# Designing a minibinder against YiiR

A tryptophan sits in a loop of YiiR, an uncharacterized protein from Escherichia coli O157:H7, beside helices rich in nonpolar side chains. What should a 91-residue minibinder offer such a surface?

Target: MTIQQWLFSFKGRIGRRDFWIWIGLWFAGMLVLFSLAGKNLLDIQTAAFCLVCLLWPTAAVTVKRLHDRGRSGAWAFLMIVAWMLLAGNWAILPGVWQWAVGRFVPTLILVMMLIDLGAFVGTQGENKYGKDTQDVKYKADNKSSN

Starting binder: SEEELKILEEKEKEYEEELYKLQLEGPVQHTADKLILLSDMLEAEEEDGEEHYEEAMIVVAEMVFFIMDNNQQIGEVQEKLAIVRELKAAL

Co-folded model of the target and the binder:
């Protein structure tokens, strides 16, 4: 599996190792993005574009991880819903409900998905989404392996 | 003066109404519309994953831009409301 297939293709299955590698890179990218935003170096349109650029590979990796777990890629929709609950402004709700809807519920969803996709072994052998996982090739070995 | 206080109270109510629309009415409408669209796309695309997921990600991108612009507008109205309340307290 090439880096392009890893980050930009929704087809196939990936293992836990390559899933976590992207999650680590995504976290580093988010830290950089928030640091720039905190210094007022980004306008709102640029910040949104950068966020989408980080989110697209995250969705691709999540879908492939779901396929390895034998689940539909549509469950990545749940991750999007959780992210939107975190990003939303719930100040209009009473305090307990503001916390529940805006922090607890979306955090629980994301943690449960992270555990399911990052800690548990996928389907061994072929499943309805494809053959067993292949490691991502981080080196340019096109002339040696293909 | 009483006239100044009356003007400030009217502005305060105006900003509070605007803030309510930004915090609830707008986001609820946008989110519901986009979530329904995403659900339909994802159910339809299980057989041909890549192209349909890409369309879904475009919808997600639209939601990201909406949320961030909406949050910026909320912050601007909250700042104006805080100024009005400070001026009111000074009377």
């Amino acid at each position: 599996m090439t880096i392009q297939q890893w980050l930009f293709s929704f087809k196939g299955r990936i293992g836990r190792r390559d899933f976590w590698i992207w999650i680590g890179l995504w976290f580093a990218g988010m830290l950089v993005l928030f640091s720039l935003a905190g210094k007022n170096l980004l306008d709102i349109q640029t910040a949104a574009f950068c966020l989408v650029c980080l989110l697209w590979p995250t969705a691709a990796v999540t879908v492939k991880r779901l396929h390895d777990r034998g689940r539909s890629g549509a469950w990545a929709f749940l991750m999007i819903v959780a992210w939107m609950l975190l990003a939303g402004n719930w100040a209009i709700l009473p305090g307990v409900w503001q916390w529940a809807v805006g922090r607890f519920v979306p955090t629980l969803i994301l943690v449960m998905m992270l555990i399911d996709l990052g800690a548990f072994v996928g389907t061994q052998g072929e499943n309805k989404y494809g053959k067993d996982t292949q490691d991502v090739k981080y080196k340019a070995d096109n002339k040696s392996s293909n | 003066s009483e006239e100044e206080l009356k003007i400030l109270e009217e502005k305060e109510k105006e900003y509070e109404e605007e803030l309510y629309k930004l915090q609830l009415e707008g986001p609820v409408q946008h989110t519901a519309d986009k979530l329904i669209l995403l659900s339909d796309m994802l159910e339809a695309e299980e057989e041909d994953g890549e192209e349909h997921y890409e369309e879904a990600m475009i919808v997600v991108a639209e939601m990201v831009f909406f949320i961030m612009d909406n949050n910026q507008q909320i912050g601007e109205v909250q700042e104006k409301l805080a100024i009005v309340r400070e001026l009111k307290a000074a009377l």

All structures and binding effects here are a model's predictions, not measurements. Each step makes substitutions in the best binder so far, called the reference.

## The two binder helices

Problem: What does Q23K+E46G+F65Y+M68I do to the complex's predicted strength?

Solution: Nothing notable. Glycine gives up a hydrogen bond to target S72, and positions 65 and 68 touch less of the target. New contacts around target W90 may compensate. The starting design remains the reference.

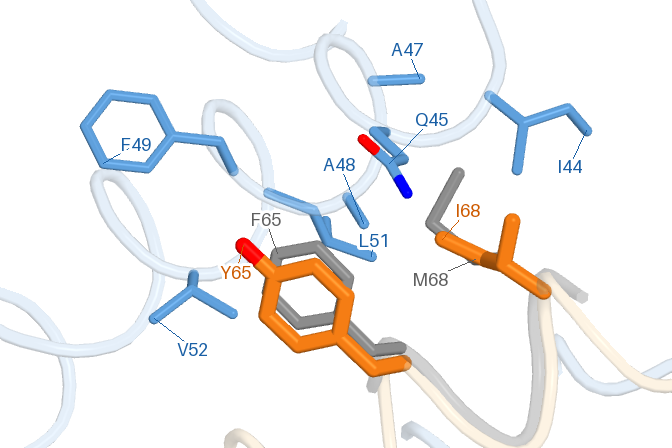
M68I and F65Y near target I44, A48 and F49, with old side chains gray, new ones orange and target residues blue. In every panel, a dashed line is a polar contact in that particular model; a bond that most other predictions lack is treated as absent in the text.

Problem: Does P27F+A32K+Y53F+F65Y weaken predicted binding?

Solution: No, it strengthens it, and this becomes the reference. Unlike proline, binder F27 reaches target G88 and W90. Binder F53 keeps target F10, V63 and G73 as neighbours while shedding a hydroxyl. Either change could suit these nonpolar surroundings, but neither is tested alone.

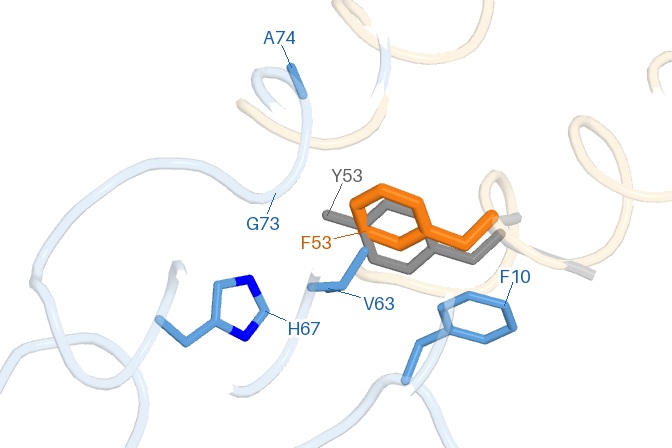
Y53F near target F10, V63 and G73.

Problem: Which is predicted to bind more tightly, L35W+S39L+F53L+I58M or the reference?

Solution: Neither, so the reference stays. Binder W35 reaches target V81 and M84, and binder M58 meets target W56, but position 53 loses target F10. Gains and losses may cancel.

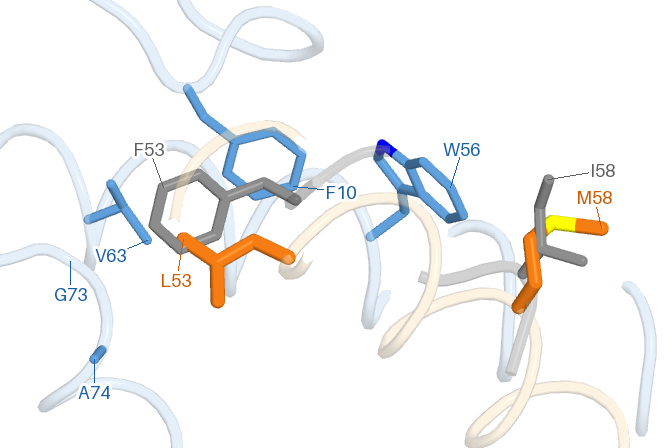
F53L and I58M near target F10, W56 and V63.

Problem: How does K34P+D40A+V60I affect modelled binding?

Solution: It strengthens it greatly, and all three substitutions carry forward. The binder resettles, bringing P34 against target V81 and A40 against target F77, where the charged originals had no lasting contact. Position 60 stays on target I80. Removing charges plausibly lets the first helix lie against this greasy face.

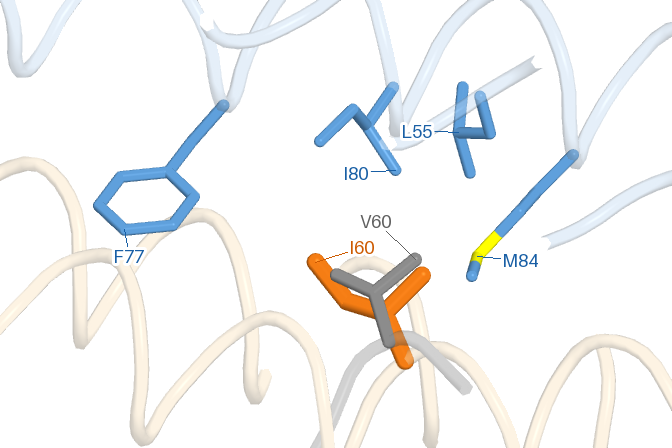
V60I near target L55, I80 and M84.

## The aromatic patches

Problem: Is H30Q+F53T+M57Y+Q72M expected to be a weaker binder?

Solution: Yes, much weaker. Threonine abandons the patch around target F10, V63 and F77 that phenylalanine covers. Binder Y57 reaches part of it, apparently without making up the loss.

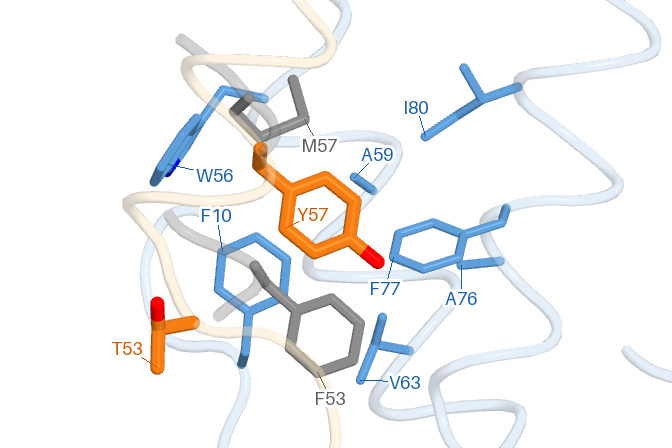
M57Y and F53T near target F10, W56 and F77.

Problem: Between A44L+E54I+M63L+Q72F and the reference, which has tighter computed binding?

Solution: The reference, by far. There, binder E54 touches target F10 and W56, binder M63 target M84, and binder Q72 target I44. The variant cannot be placed reliably, so contacts offer no explanation.

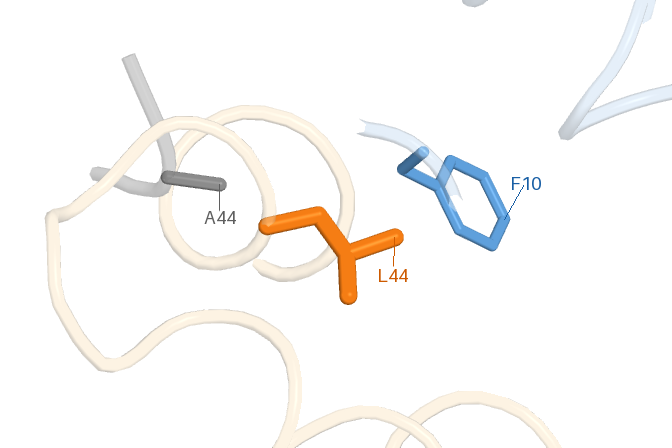
A44L near target F10, with the old binder laid onto the new pose.

Problem: What does F27Y+A56I+D69Y+N70H do to predicted affinity?

Solution: It lowers it, although binder Y69 gains a hydrogen bond to target Q45. Position 27 loses target I92, perhaps because a hydroxyl suits that nonpolar spot poorly.

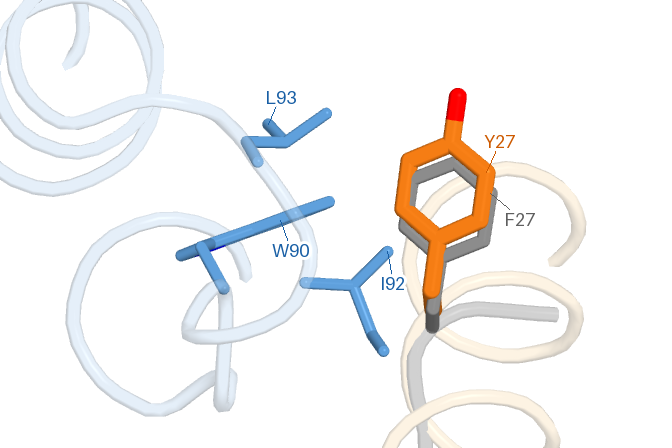
F27Y near target W90, I92 and L93.

Problem: Does A40D+F53Y+I60V+Y65F weaken modelled binding?

Solution: Yes. All four restore earlier residues. Aspartate loses alanine's contact with target F77, and tyrosine at 53 loses target A74, consistent with a region that disfavors added polarity.

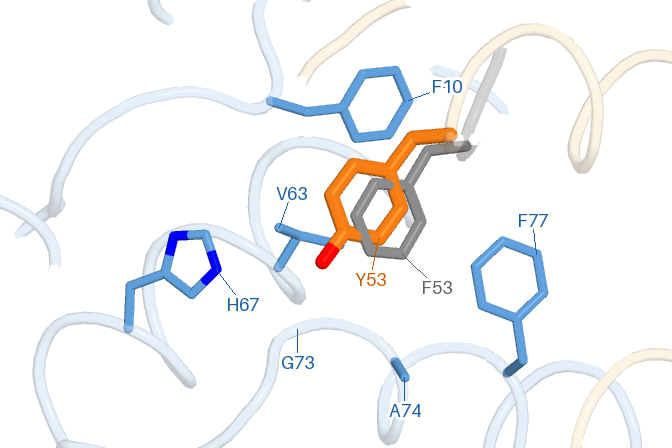
F53Y near target F10, V63 and A74.

## The first helix and the target loop

Problem: Which should bind more tightly in the model, E4I+P34K+L37K+Q78E or the reference?

Solution: The reference, by a wide margin. Binder P34 and L37 together cover target I80, V81 and M84. Neither lysine holds on and the binder moves, probably because burying charge there is costly.

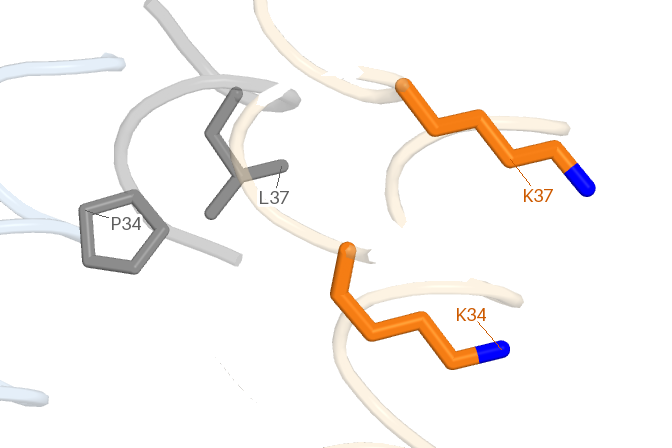
L37K and P34K, with the old binder laid onto the new pose.

Problem: What does H30F+M68L+D69K do to the complex's computed strength?

Solution: It weakens it sharply. Phenylalanine cannot keep histidine's hydrogen bond to the backbone of target N89, and binder P34 and L37 slip off target V81. Position 68 keeps its partners, while 69 still only grazes target I44.

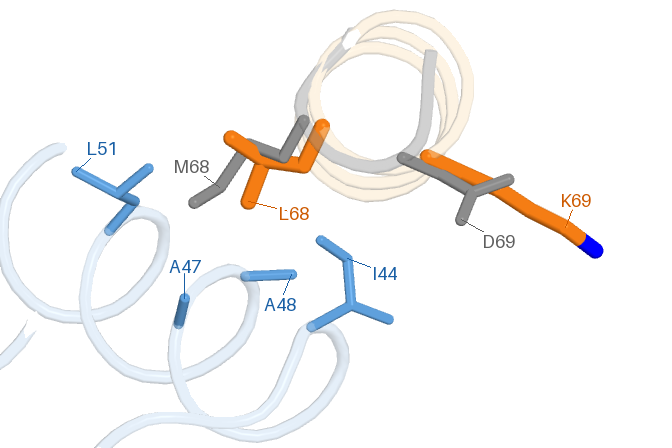
M68L and D69K near target I44, A48 and L51.

Problem: Does H30N+T31V+M68L+A90E lower predicted affinity?

Solution: No, it raises it slightly, giving a new reference. Asparagine preserves the bond to target N89, and valine stays against target W90. Because M68L appears here too, it is unlikely to explain the previous loss alone. The small gain has no clear source.

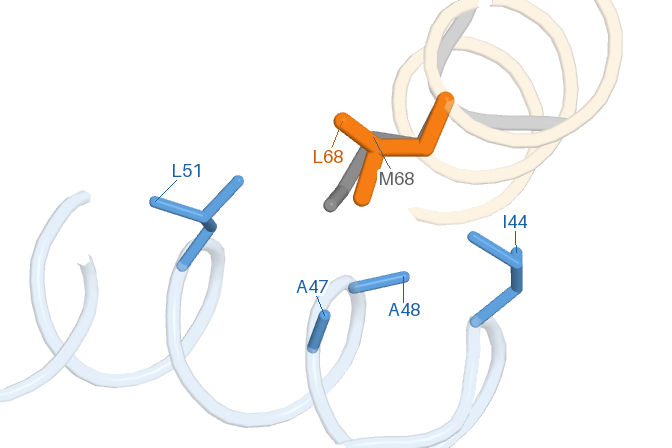
M68L near target I44, A47, A48 and L51.

## The second helix and the nonpolar centre

Problem: Compare N30H+F53P+Y65F+L68M with the reference: which has the higher modelled affinity?

Solution: The reference, by far. The binder repositions, position 30 loses its hydrogen bond, and position 53 leaves target V63 and G73. Proline lacks the aromatic ring and may also distort the helix.

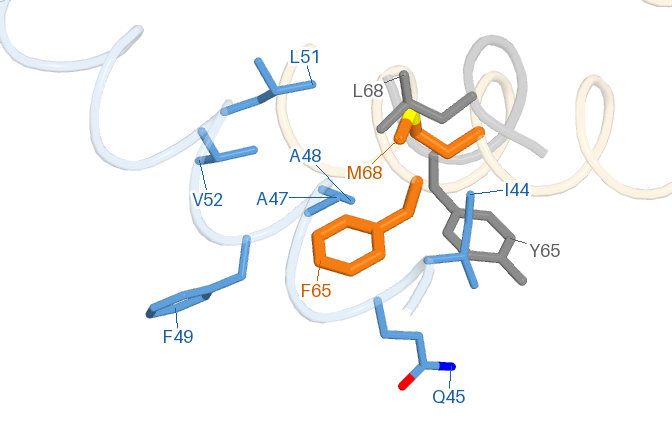
L68M and Y65F near target I44, A48 and F49.

Problem: How does V31L+I60Y+I67F change predicted binding?

Solution: It weakens it greatly. Tyrosine reaches beyond target I80 to V52, L55 and M84, but binder L37 loses target I80 and V81. The ring may wedge the first helix away.

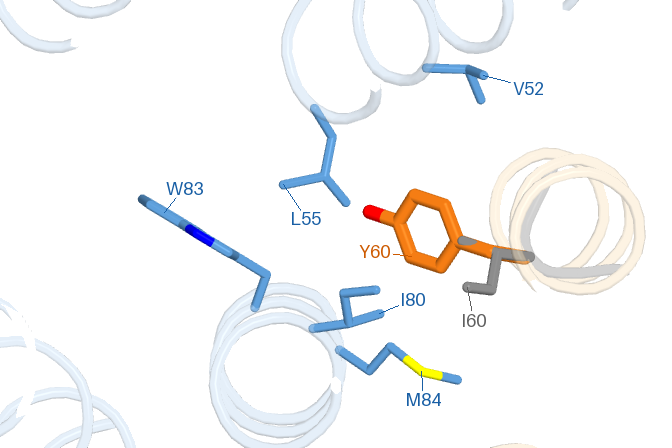
I60Y near target V52, L55, I80 and M84.

Problem: Is M41V+I60W+I67A expected to bind more weakly?

Solution: Yes, far more weakly. Tryptophan spreads as tyrosine does, and binder L37 again loses target V81, suggesting crowding. The smaller residues may cost too: position 41 gives up target W75 and F77, and 67 releases target M84 and A87.

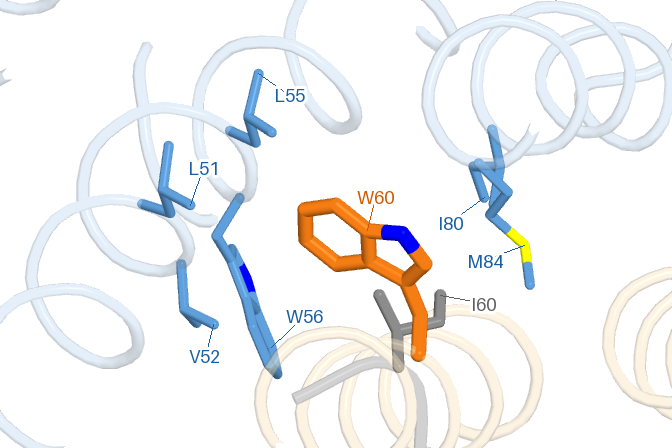
I60W near target V52, L55, I80 and M84.

## The two ends of the interface

Problem: Which has tighter computed binding, Q23F+N30T+P34I+A40S or the reference?

Solution: They look equivalent, and the reference stays. The hydrogen bond from position 30 disappears, but binder F23 adds target N89 and A91, and binder I34 adds target L85 and W90. Broader packing may replace the bond.

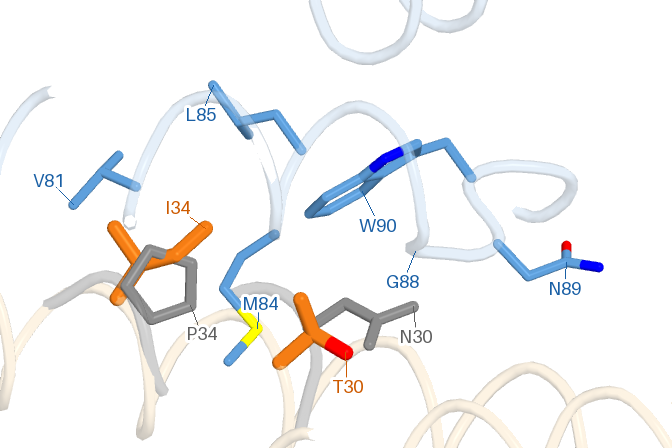
P34I and N30T near target V81, L85, N89 and W90.

Problem: What does F27Y+V31N+F53Y+Y65F do to modelled affinity?

Solution: It reduces it. Position 27 keeps its partners this time, but asparagine only brushes target W90, position 53 loses target G73 and F77, and 65 loses target I44 and Q45. The cost may be shared.

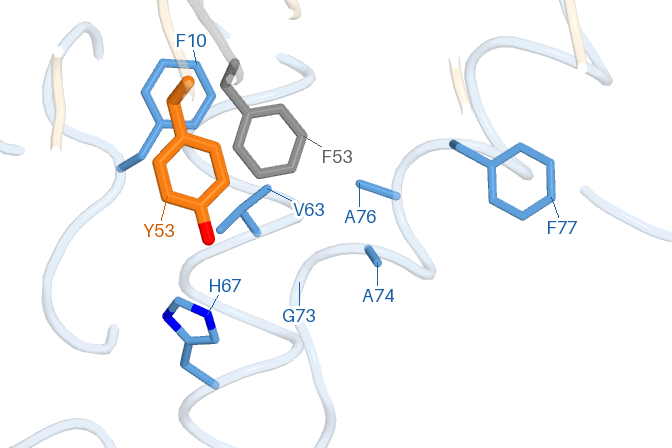
F53Y near target F10, V63, G73 and F77.

Problem: Does N30T+E45V+F53L weaken the predicted complex?

Solution: Yes, greatly. Valine cannot keep glutamate's hydrogen bond to target W75, and leucine loses target G73, while threonine still bonds to target N89. Both N30T and F53L appear in earlier neutral steps, which casts suspicion on E45V without isolating it.

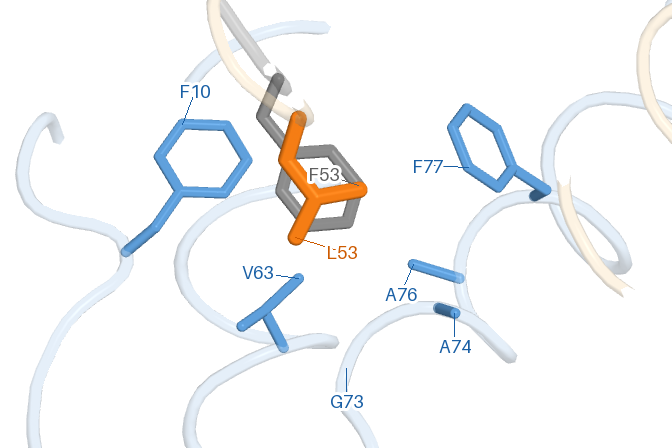
F53L near target F10, V63, G73 and F77.

Problem: Which is predicted to hold on more tightly, Q23V+M41W+D48E or the reference?

Solution: The reference, by a large margin. Tryptophan trades methionine's contact with target W75 for others, including target V63 and I80, while binder P34 leaves target V81. Position 48 loses its salt bridge to target K128. Added bulk and length may both disturb the fit.

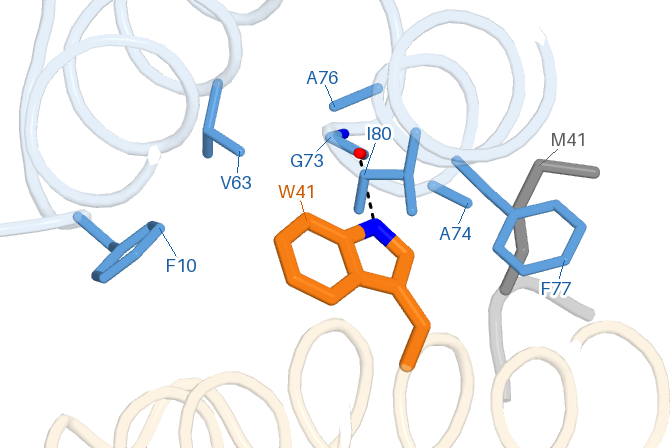
M41W near target V63, F77 and I80, with the old binder laid onto the new pose.

Problem: What does N30E+E50Y+V64M do to computed binding?

Solution: It weakens it severely. Hydrogen bonds to target N89 and H67 vanish; charged glutamate cannot donate one as asparagine can. Binder V64 nestles among target A48, L51 and V52, whereas methionine, perhaps too long, only skims the surface.

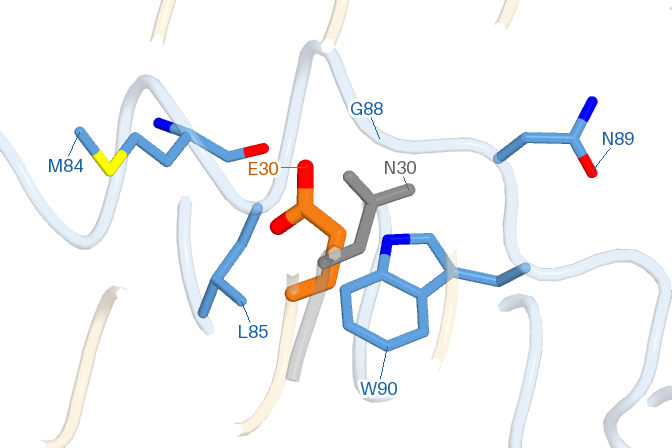
N30E near target G88, N89 and W90.

## The whole interface

The best design comes from H30N+T31V+M68L+A90E, added to P27F+A32K+Y53F+F65Y and K34P+D40A+V60I. It is predicted to bind far better than the start.

Final binder: SEEELKILEEKEKEYEEELYKLQLEGFVQNVKDPLILLSAMLEAEEEDGEEHFEEAMIVIAEMVYFILDNNQQIGEVQEKLAIVRELKAEL

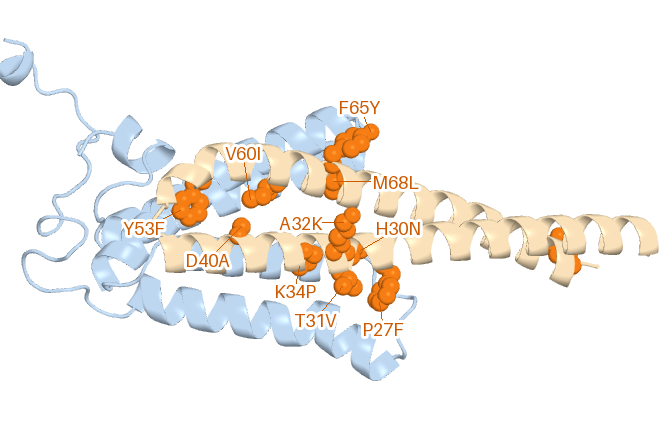
The final complex, with the target pale blue, the binder pale orange and side chains that differ from the start as orange spheres.

So what does YiiR want? Substitutions come in groups here, so each preference is an inference. The predictions favor phenylalanine at binder position 27, against target W90 and I92, and at 53, against target F10 and V63. They favor uncharged residues at 34, 37, 40 and 41, along the face bearing target F77 and V81. On the second helix they favor aliphatic I60, V64, I67 and L68, with Y65 alongside.

Around this core, they favor polar links from binder N30, E45, D48 and E50 to target N89, W75, K128 and H67, respectively. They disfavor charge at binder positions 34, 37 and 40, large rings at 41 and 60, and threonine or proline at 53. A side chain that touches more of the target is a poor bargain if its neighbours lose their footing.